# Shaping a minibinder against an archaeal TATA binding protein

How can a small helical protein grip a surface of strands and loops where greasy side chains lie among charged ones? It has to cover the hydrophobic patches while leaving nearby polar groups with either a partner or access to water. The target here is the TATA binding protein of transcription factor TFIID from Haloferacaceae, possibly a single domain of it, and the binder has 74 residues.

Target sequence: MVFTCDLENSINLSALAIHAGLENVEYEPEQFPGLIFRPPSIDSVALVFATGKVVITGVTNESLAADTIESVITLLEGVGM

Starting binder: SKFAKALKKFAKKVKKIKFPSDEDIDEFIDLLAEFLREVDEILGGASADEMMEAIGMAREVYQEARKEAEAQNS

The two are predicted to dock like this:
Amino acid sequence: MVFTCDLENSINLSALAIHAGLENVEYEPEQFPGLIFRPPSIDSVALVFATGKVVITGVTNESLAADTIESVITLLEGVGM
Amino acid sequence: SKFAKALKKFAKKVKKIKFPSDEDIDEFIDLLAEFLREVDEILGGASADEMMEAIGMAREVYQEARKEAEAQNS
Repeated sequence: MVFTCDLENSINLSALAIHAGLENVEYEPEQFPGLIFRPPSIDSVALVFATGKVVITGVTNESLAADTIESVITLLEGVGM
Repeated sequence: SKFAKALKKFAKKVKKIKFPSDEDIDEFIDLLAEFLREVDEILGGASADEMMEAIGMAREVYQEARKEAEAQNS
């Protein structure tokens, strides 16, 4: 399944990558404009963009998508965003 | 194949983006979501690992589109 949401806030992707732990993310802005996050406890993919847009995929249901979005939001709160 | 057709459609649309504005990135995100939904349909429910492979292909499409946009702006 594929879900999109807009956090309606700019995101500092470099700060997010450091906070998430480099083992859990791929962020190479010269190659791809989004941060690719694999939550360690959920079989999913989150794509986070500096404009505040988020794409959630690789999940089988809406509950797992909600869990993945919550993981992204928790990371953002940890950075003070 | 259905996958090749989906990827070619995505690549054609992305190559029209002029970059680098935030609105250009939002356009890319919309096209990316459409491509990933097509991949999900083709696979009958794509796994996270299968989506990572599709994202890798989207990365290559993005890189080629950026090269073309930079050549036009130079």

All structures and effects here come from comparing computer predictions, and none is measured. Each variant is built on and judged against the template, the best design so far. Substitutions always belong to the binder.

## The contact face of helices 2 and 3

Problem: Are R37S, Y62Q and Q63R together a help, a hindrance, or neither for binding?

Solution: A predicted hindrance. In helix 3, Y62 rests against the target's Q31, F32 and P33, which glutamine only grazes. S37 in helix 2 largely lets go of target V2, while R63 keeps the contact with target Q31. Losing the aromatic cover over that loop is a plausible cost.

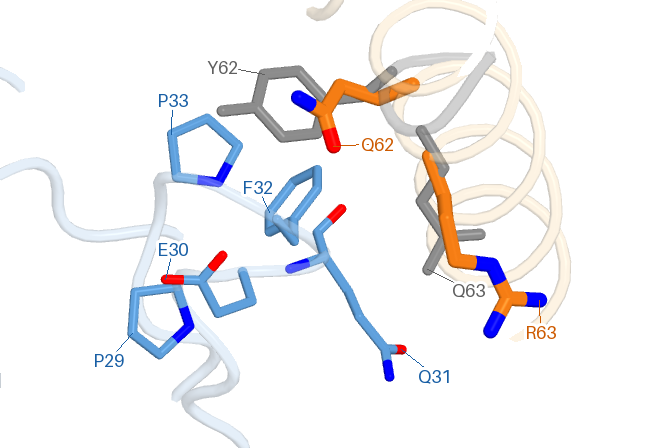
Y62Q and Q63R beside target Q31, F32 and P33, with old side chains gray, new ones orange and target residues blue. The close-ups each come from a single predicted structure, whose polar contacts are dashed; only those that persist from model to model count as bonds in the text.

Problem: Do S47T, A48M, M52R and R59A reduce affinity for the target?

Solution: Yes, predicted affinity decreases. M52 in helix 3 lies across target I36, R38 and V45. Arginine there pairs with target E26 but leaves I36 and brings positive charge close to R38, probably a poor exchange. A59 gives up its own position's salt bridge to E26, M48 touches more of the target, and the loop residue T47 makes no lasting contact.

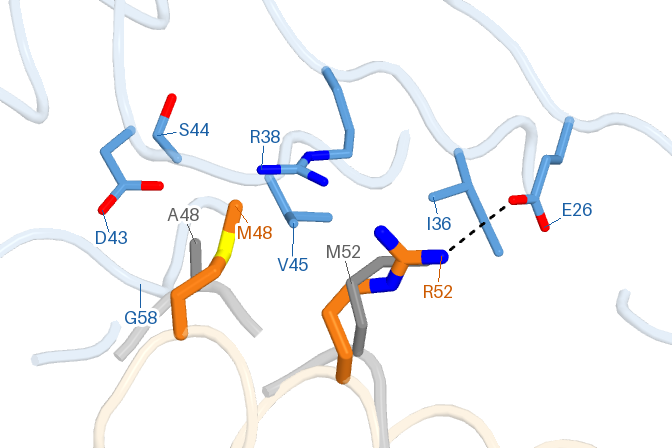
A48M and M52R with target E26, I36, R38, D43 and V45.

Problem: Is the effect of F28Y, L32F, A48P and D49N enhancing, neutral, or detrimental?

Solution: Detrimental, by prediction. Y28 keeps the same partners, the ring at binder position 32 adds target L47 and F49, and P48 adds target G58. Neutral N49, however, cannot maintain the salt bridge from D49 to target R38, which may outweigh the extra contact.

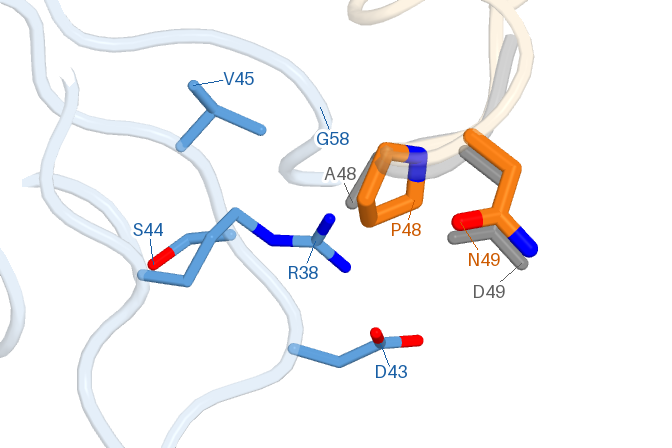
A48P and D49N near target R38, D43, S44 and G58.

Problem: What is the verdict on R37W, D49I and M52F?

Solution: They are expected to hinder binding. W37 still meets target V2, but I49 has no charge to offer target R38. F52 trades target V45 for E26, putting a ring beside a carboxylate. Greasier side chains seem a poor match for this partly charged patch.

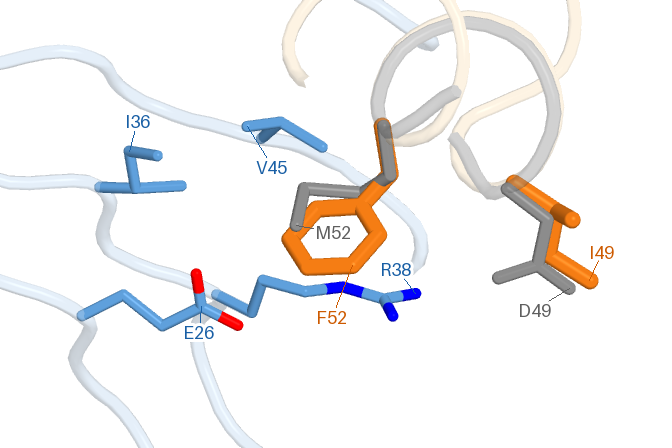
M52F and D49I with target E26, I36, R38 and V45.

Problem: Do I55L, R59F and Y62S weaken binding?

Solution: Yes, modelled affinity falls. In helix 3, L55 keeps target L47 but loses I36. F59 picks up I36 while giving up target Q31 and the E26 salt bridge. S62 is too short to hold the loop that tyrosine covers, again suggesting that the ring matters.

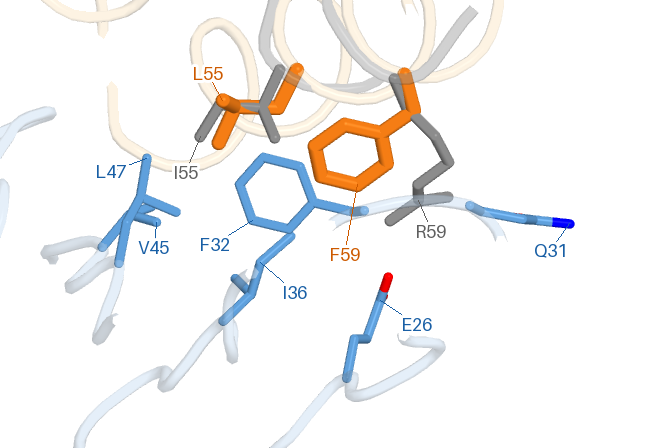
R59F and I55L among target E26, F32, I36 and L47.

Problem: How should A48K, D49R and R59W be classified?

Solution: As detrimental to computed affinity. K48 gains a salt bridge to target D43, and W59 exchanges the one to target E26 for a hydrogen bond to the Q31 backbone. R49 reverses the charge that faces target R38 and loses contact. The binder's L32 also leaves target F32, so the new bonds apparently fail to cover the losses.

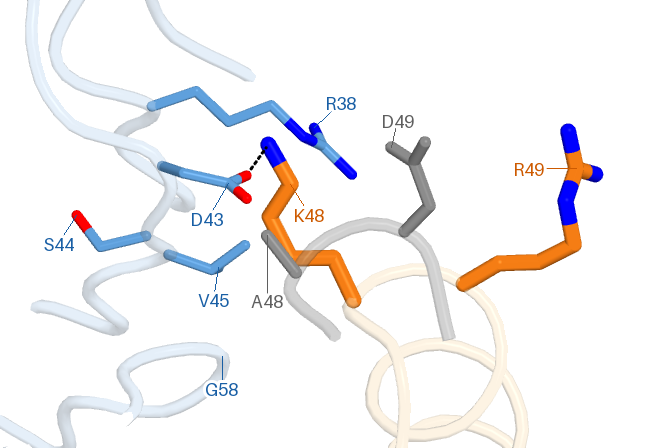
A48K and D49R near target R38, D43, S44 and V45.

## Helix 2 and the surface around target F49

Problem: Do F3L, I29T and M51S help, hinder, or do neither?

Solution: Neither, really, in the prediction, and they are not kept. Position 3 in helix 1 has no lasting target contact either way. T29 retains isoleucine's partners, target F49 and K53. S51 stays against target T57 and adds hydrogen bonds to it and the G58 backbone, perhaps compensating for its smaller size.

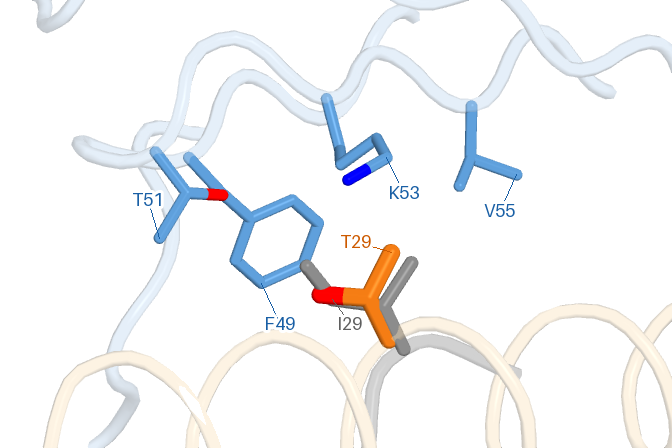
I29T with target F49, T51, K53 and V55.

Problem: Do I29M, D40N and Q63D lower affinity?

Solution: Yes, it is predicted to drop. M29 extends to target V55, N40 preserves the hydrogen bond to the target's M1 backbone, and D63 still touches target Q31. These contacts do not explain the decline.

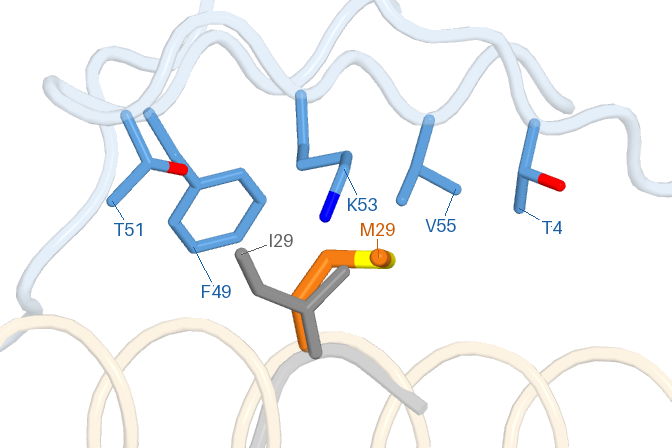
I29M beside target F49, K53 and V55.

Problem: Are D22S, L32S and Q63R enhancing, neutral, or detrimental?

Solution: Detrimental in the model. The binder's L32 makes a hydrophobic contact with target F32, which small, polar serine loses. S22 only brushes target T51, and R63 likewise loosens from target Q31. Uncovering the phenylalanine is a likely cost, though all three positions retreat.

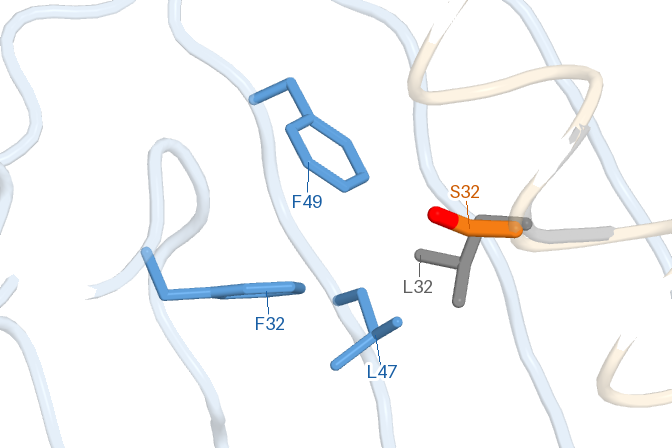
L32S facing target F32, L47 and F49.

Problem: Would I25T, I29M and I55Q be a help or a hindrance, or neither?

Solution: A hindrance, as computed. T25 largely loses isoleucine's hold on target P33, and M29 again reaches target V55. Q55 keeps target I36 and L47 and adds F32, but an amide among these oily side chains probably sheds water with little in return.

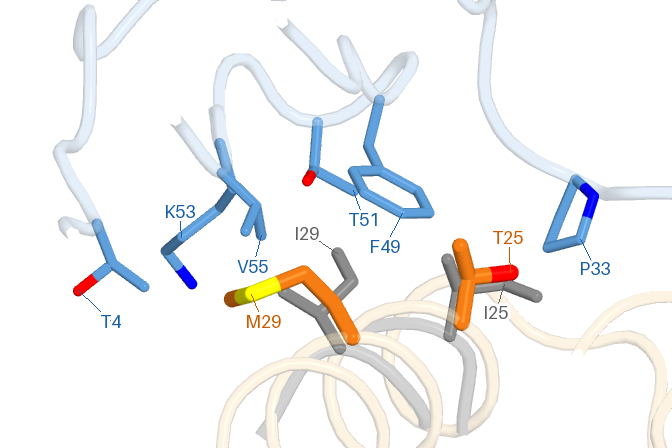
I29M and I25T near target P33, F49, K53 and V55.

## Helix 3 and the target's loops

Problem: Do A48Q, R59H and Y62D reduce affinity?

Solution: Yes, predicted affinity decreases sharply. Q48 forms hydrogen bonds to target R38 and the S44 backbone, while H59 swaps the salt bridge to target E26 for a bond to the Q31 backbone. D62 abandons target F32 and scarcely reaches Q31 or P33. The binder's L32 also loses F32, and D22 and D26 lose their links to target T51. Replacing a ring with a charge may unsettle this whole end of the interface.

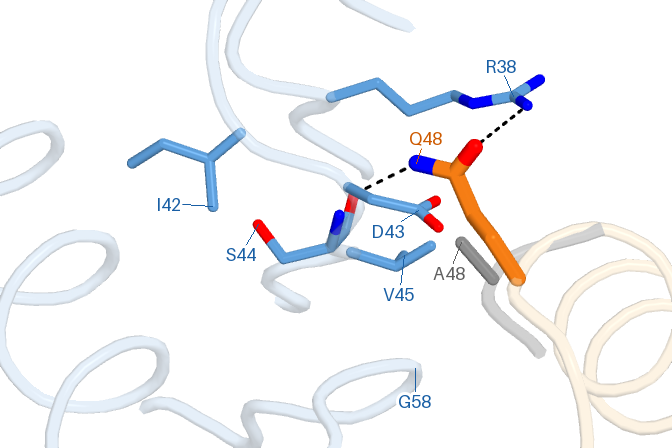
A48Q with target R38, D43, S44 and V45.

Problem: Which class fits A33S, R37K and M52W?

Solution: Detrimental, according to the model. S33 remains at the fringe of the interface, and K37 keeps target V2. W52 retains all of methionine's partners and adds target E26, yet helix 2 loses contacts with target T51. The bulky ring may shift how the binder sits.

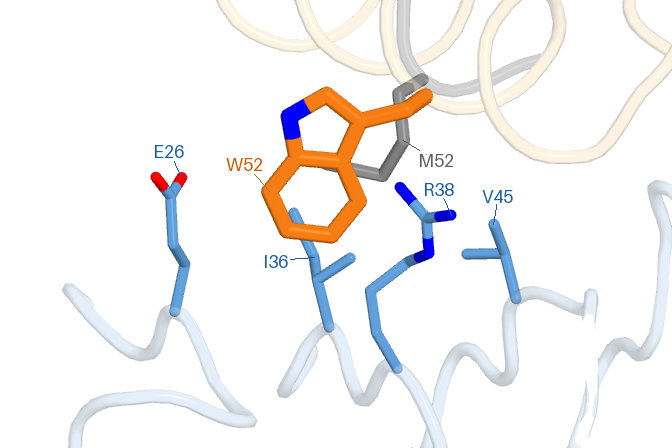
M52W against target E26, I36, R38 and V45.

Problem: What verdict do R59M, Q63R and E68A earn?

Solution: Neither help nor hindrance to predicted binding, so the template stands. M59 keeps target F32 but gives up Q31 and the E26 salt bridge, while R63 gains a hydrogen bond to Q31. Position 68 stays off the target. That salt bridge therefore looks dispensable, at least in this combination.

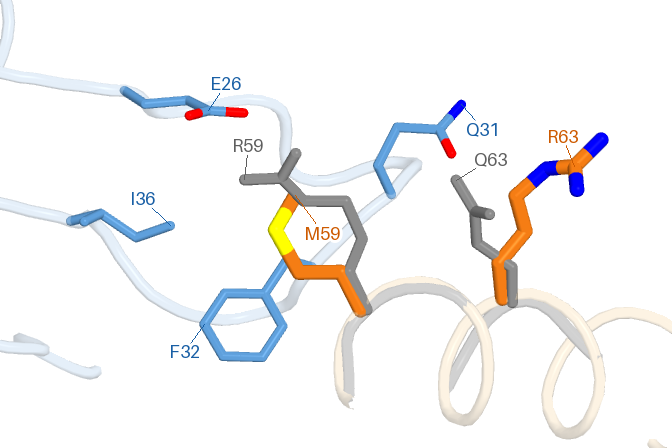
R59M and Q63R with target E26, Q31 and F32.

Problem: Do K18P, I29V and A48P reduce affinity?

Solution: No, predicted affinity increases, and all three enter the template. V29 keeps target F49 and K53 with a smaller side chain. P48 holds target D43 and S44 and adds G58, this time with the binder's D49 intact. Position 18 lies in a loop without lasting target contact. Proline restricts the backbone and might steady both that loop and the start of helix 3, but no substitution can be credited alone.

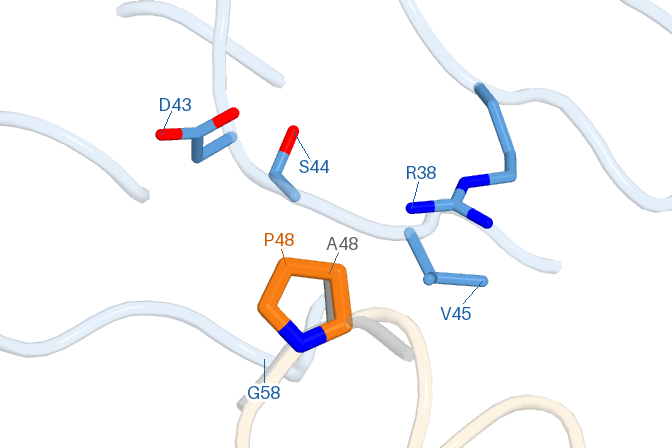
A48P beside target D43, S44 and G58.

Problem: Are K5R, D26N, E41R and R59M enhancing, neutral, or detrimental?

Solution: Enhancing, by prediction, and all four are carried forward. N26 preserves aspartate's hydrogen bond to target T51 and its contact with K53. Positions 5 and 41 do not engage the target. M59 again keeps only target F32, while the binder's Q63 gains a bond to the target's Q31 backbone and I55 loses target I36. Since R59M also appears in a neutral variant, the source of the gain is unclear.

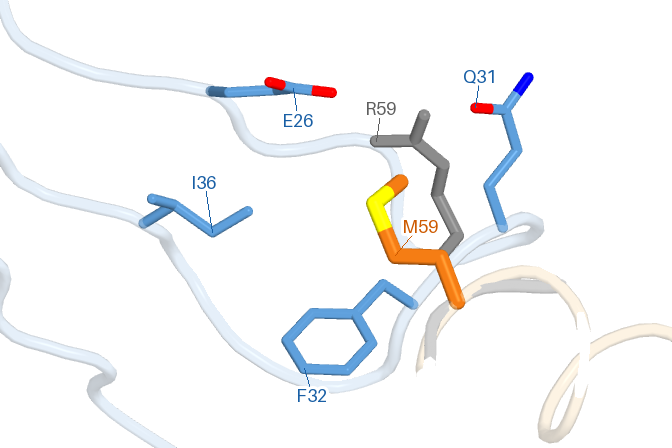
R59M among target E26, Q31, F32 and I36.

Problem: Are K2R, M51S and Q63R a help, a hindrance, or neither?

Solution: Neither, as modelled, and none is kept. Position 2 stays clear of the target. S51 again bonds to target T57 and the G58 backbone, and R63 bonds to target Q31 itself in place of its backbone. These look like roughly even trades.

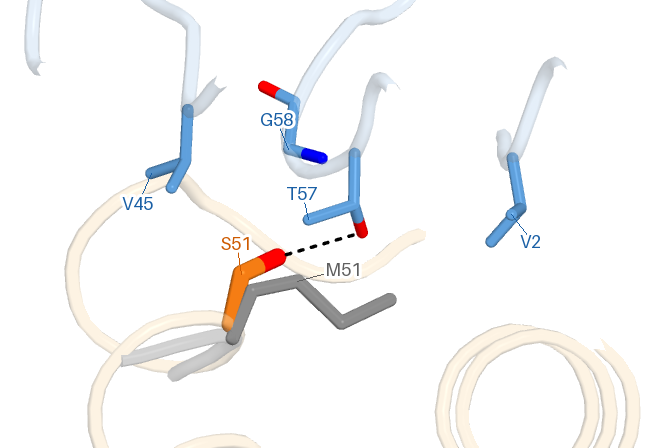
M51S with target V45, T57 and G58.

## The flanks of target F32

Problem: Do R37N, M59F and Q63H cost affinity?

Solution: Yes, computed affinity declines. N37 still touches target V2, and F59 adds target I36 to methionine's contact with F32. H63 loses the hydrogen bond to the target's Q31 backbone and only skims the loop, a loss that the added ring may not repay.

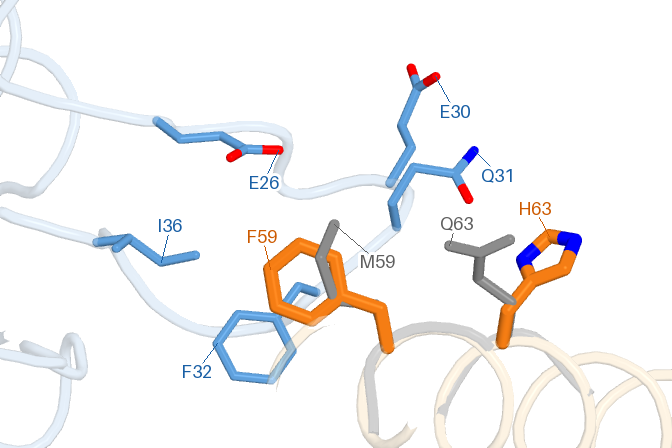
M59F and Q63H near target E30, Q31, F32 and I36.

Problem: How do D22Y, F28W, L32V and L36I classify?

Solution: As strongly detrimental to predicted affinity. In helix 2, Y22 adds target A50, W28 adds target F49, and I36 settles against target V2 and T57. V32 still meets target F32, but the binder's I25 shifts from target P33 to F49. The contacts hardly explain so large a drop. Possibly the bulkier rings and the β-branched residues, which suit helices less than leucine does, disturb the fit.

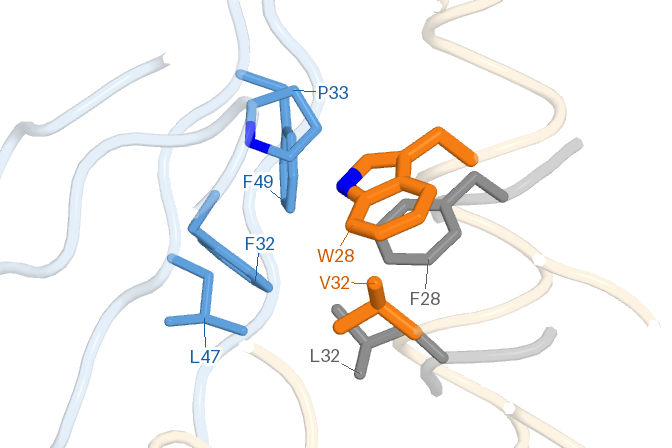
F28W and L32V against target F32, P33, L47 and F49.

## What this target wants from a binder

The best design carries K5R, K18P, D26N, I29V, E41R, A48P and R59M. It is predicted to bind far better than the start, and its interface is modelled with confidence.

Final binder: SKFARALKKFAKKVKKIPFPSDEDINEFVDLLAEFLREVDRILGGASPDEMMEAIGMAMEVYQEARKEAEAQNS

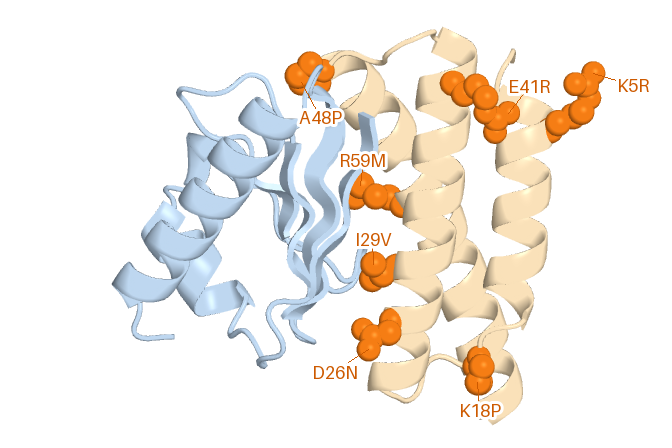
The final complex, with the target pale blue, the binder pale orange and side chains that differ from the start as orange spheres.

Because substitutions come in groups, preferences at single positions are inferences. The predictions favor hydrophobic cover around target F32 and P33, supplied by the binder's I25, F28, L32, M59 and Y62. Over the strands, they favor moderately sized nonpolar side chains: V29 on target F49, M52 across target I36 and V45, and I55 on target L47. P48 fits beside target D43, S44 and G58.

Among polar contacts, they favor an acid at binder position 49 opposite target R38, and hydrogen bonds from N26 to target T51, D40 to the target's M1 backbone and Q63 to its Q31 backbone. R37 stays against target V2. Position 51 appears to accept methionine or serine, and position 59 can do without a salt bridge.

The predictions argue against small or polar replacements for L32 and Y62, removing the charge at 49, and arginine or aromatic rings at 52. Extra bulk is no dependable gain here, as many variants that touch more of the target are predicted to bind less well.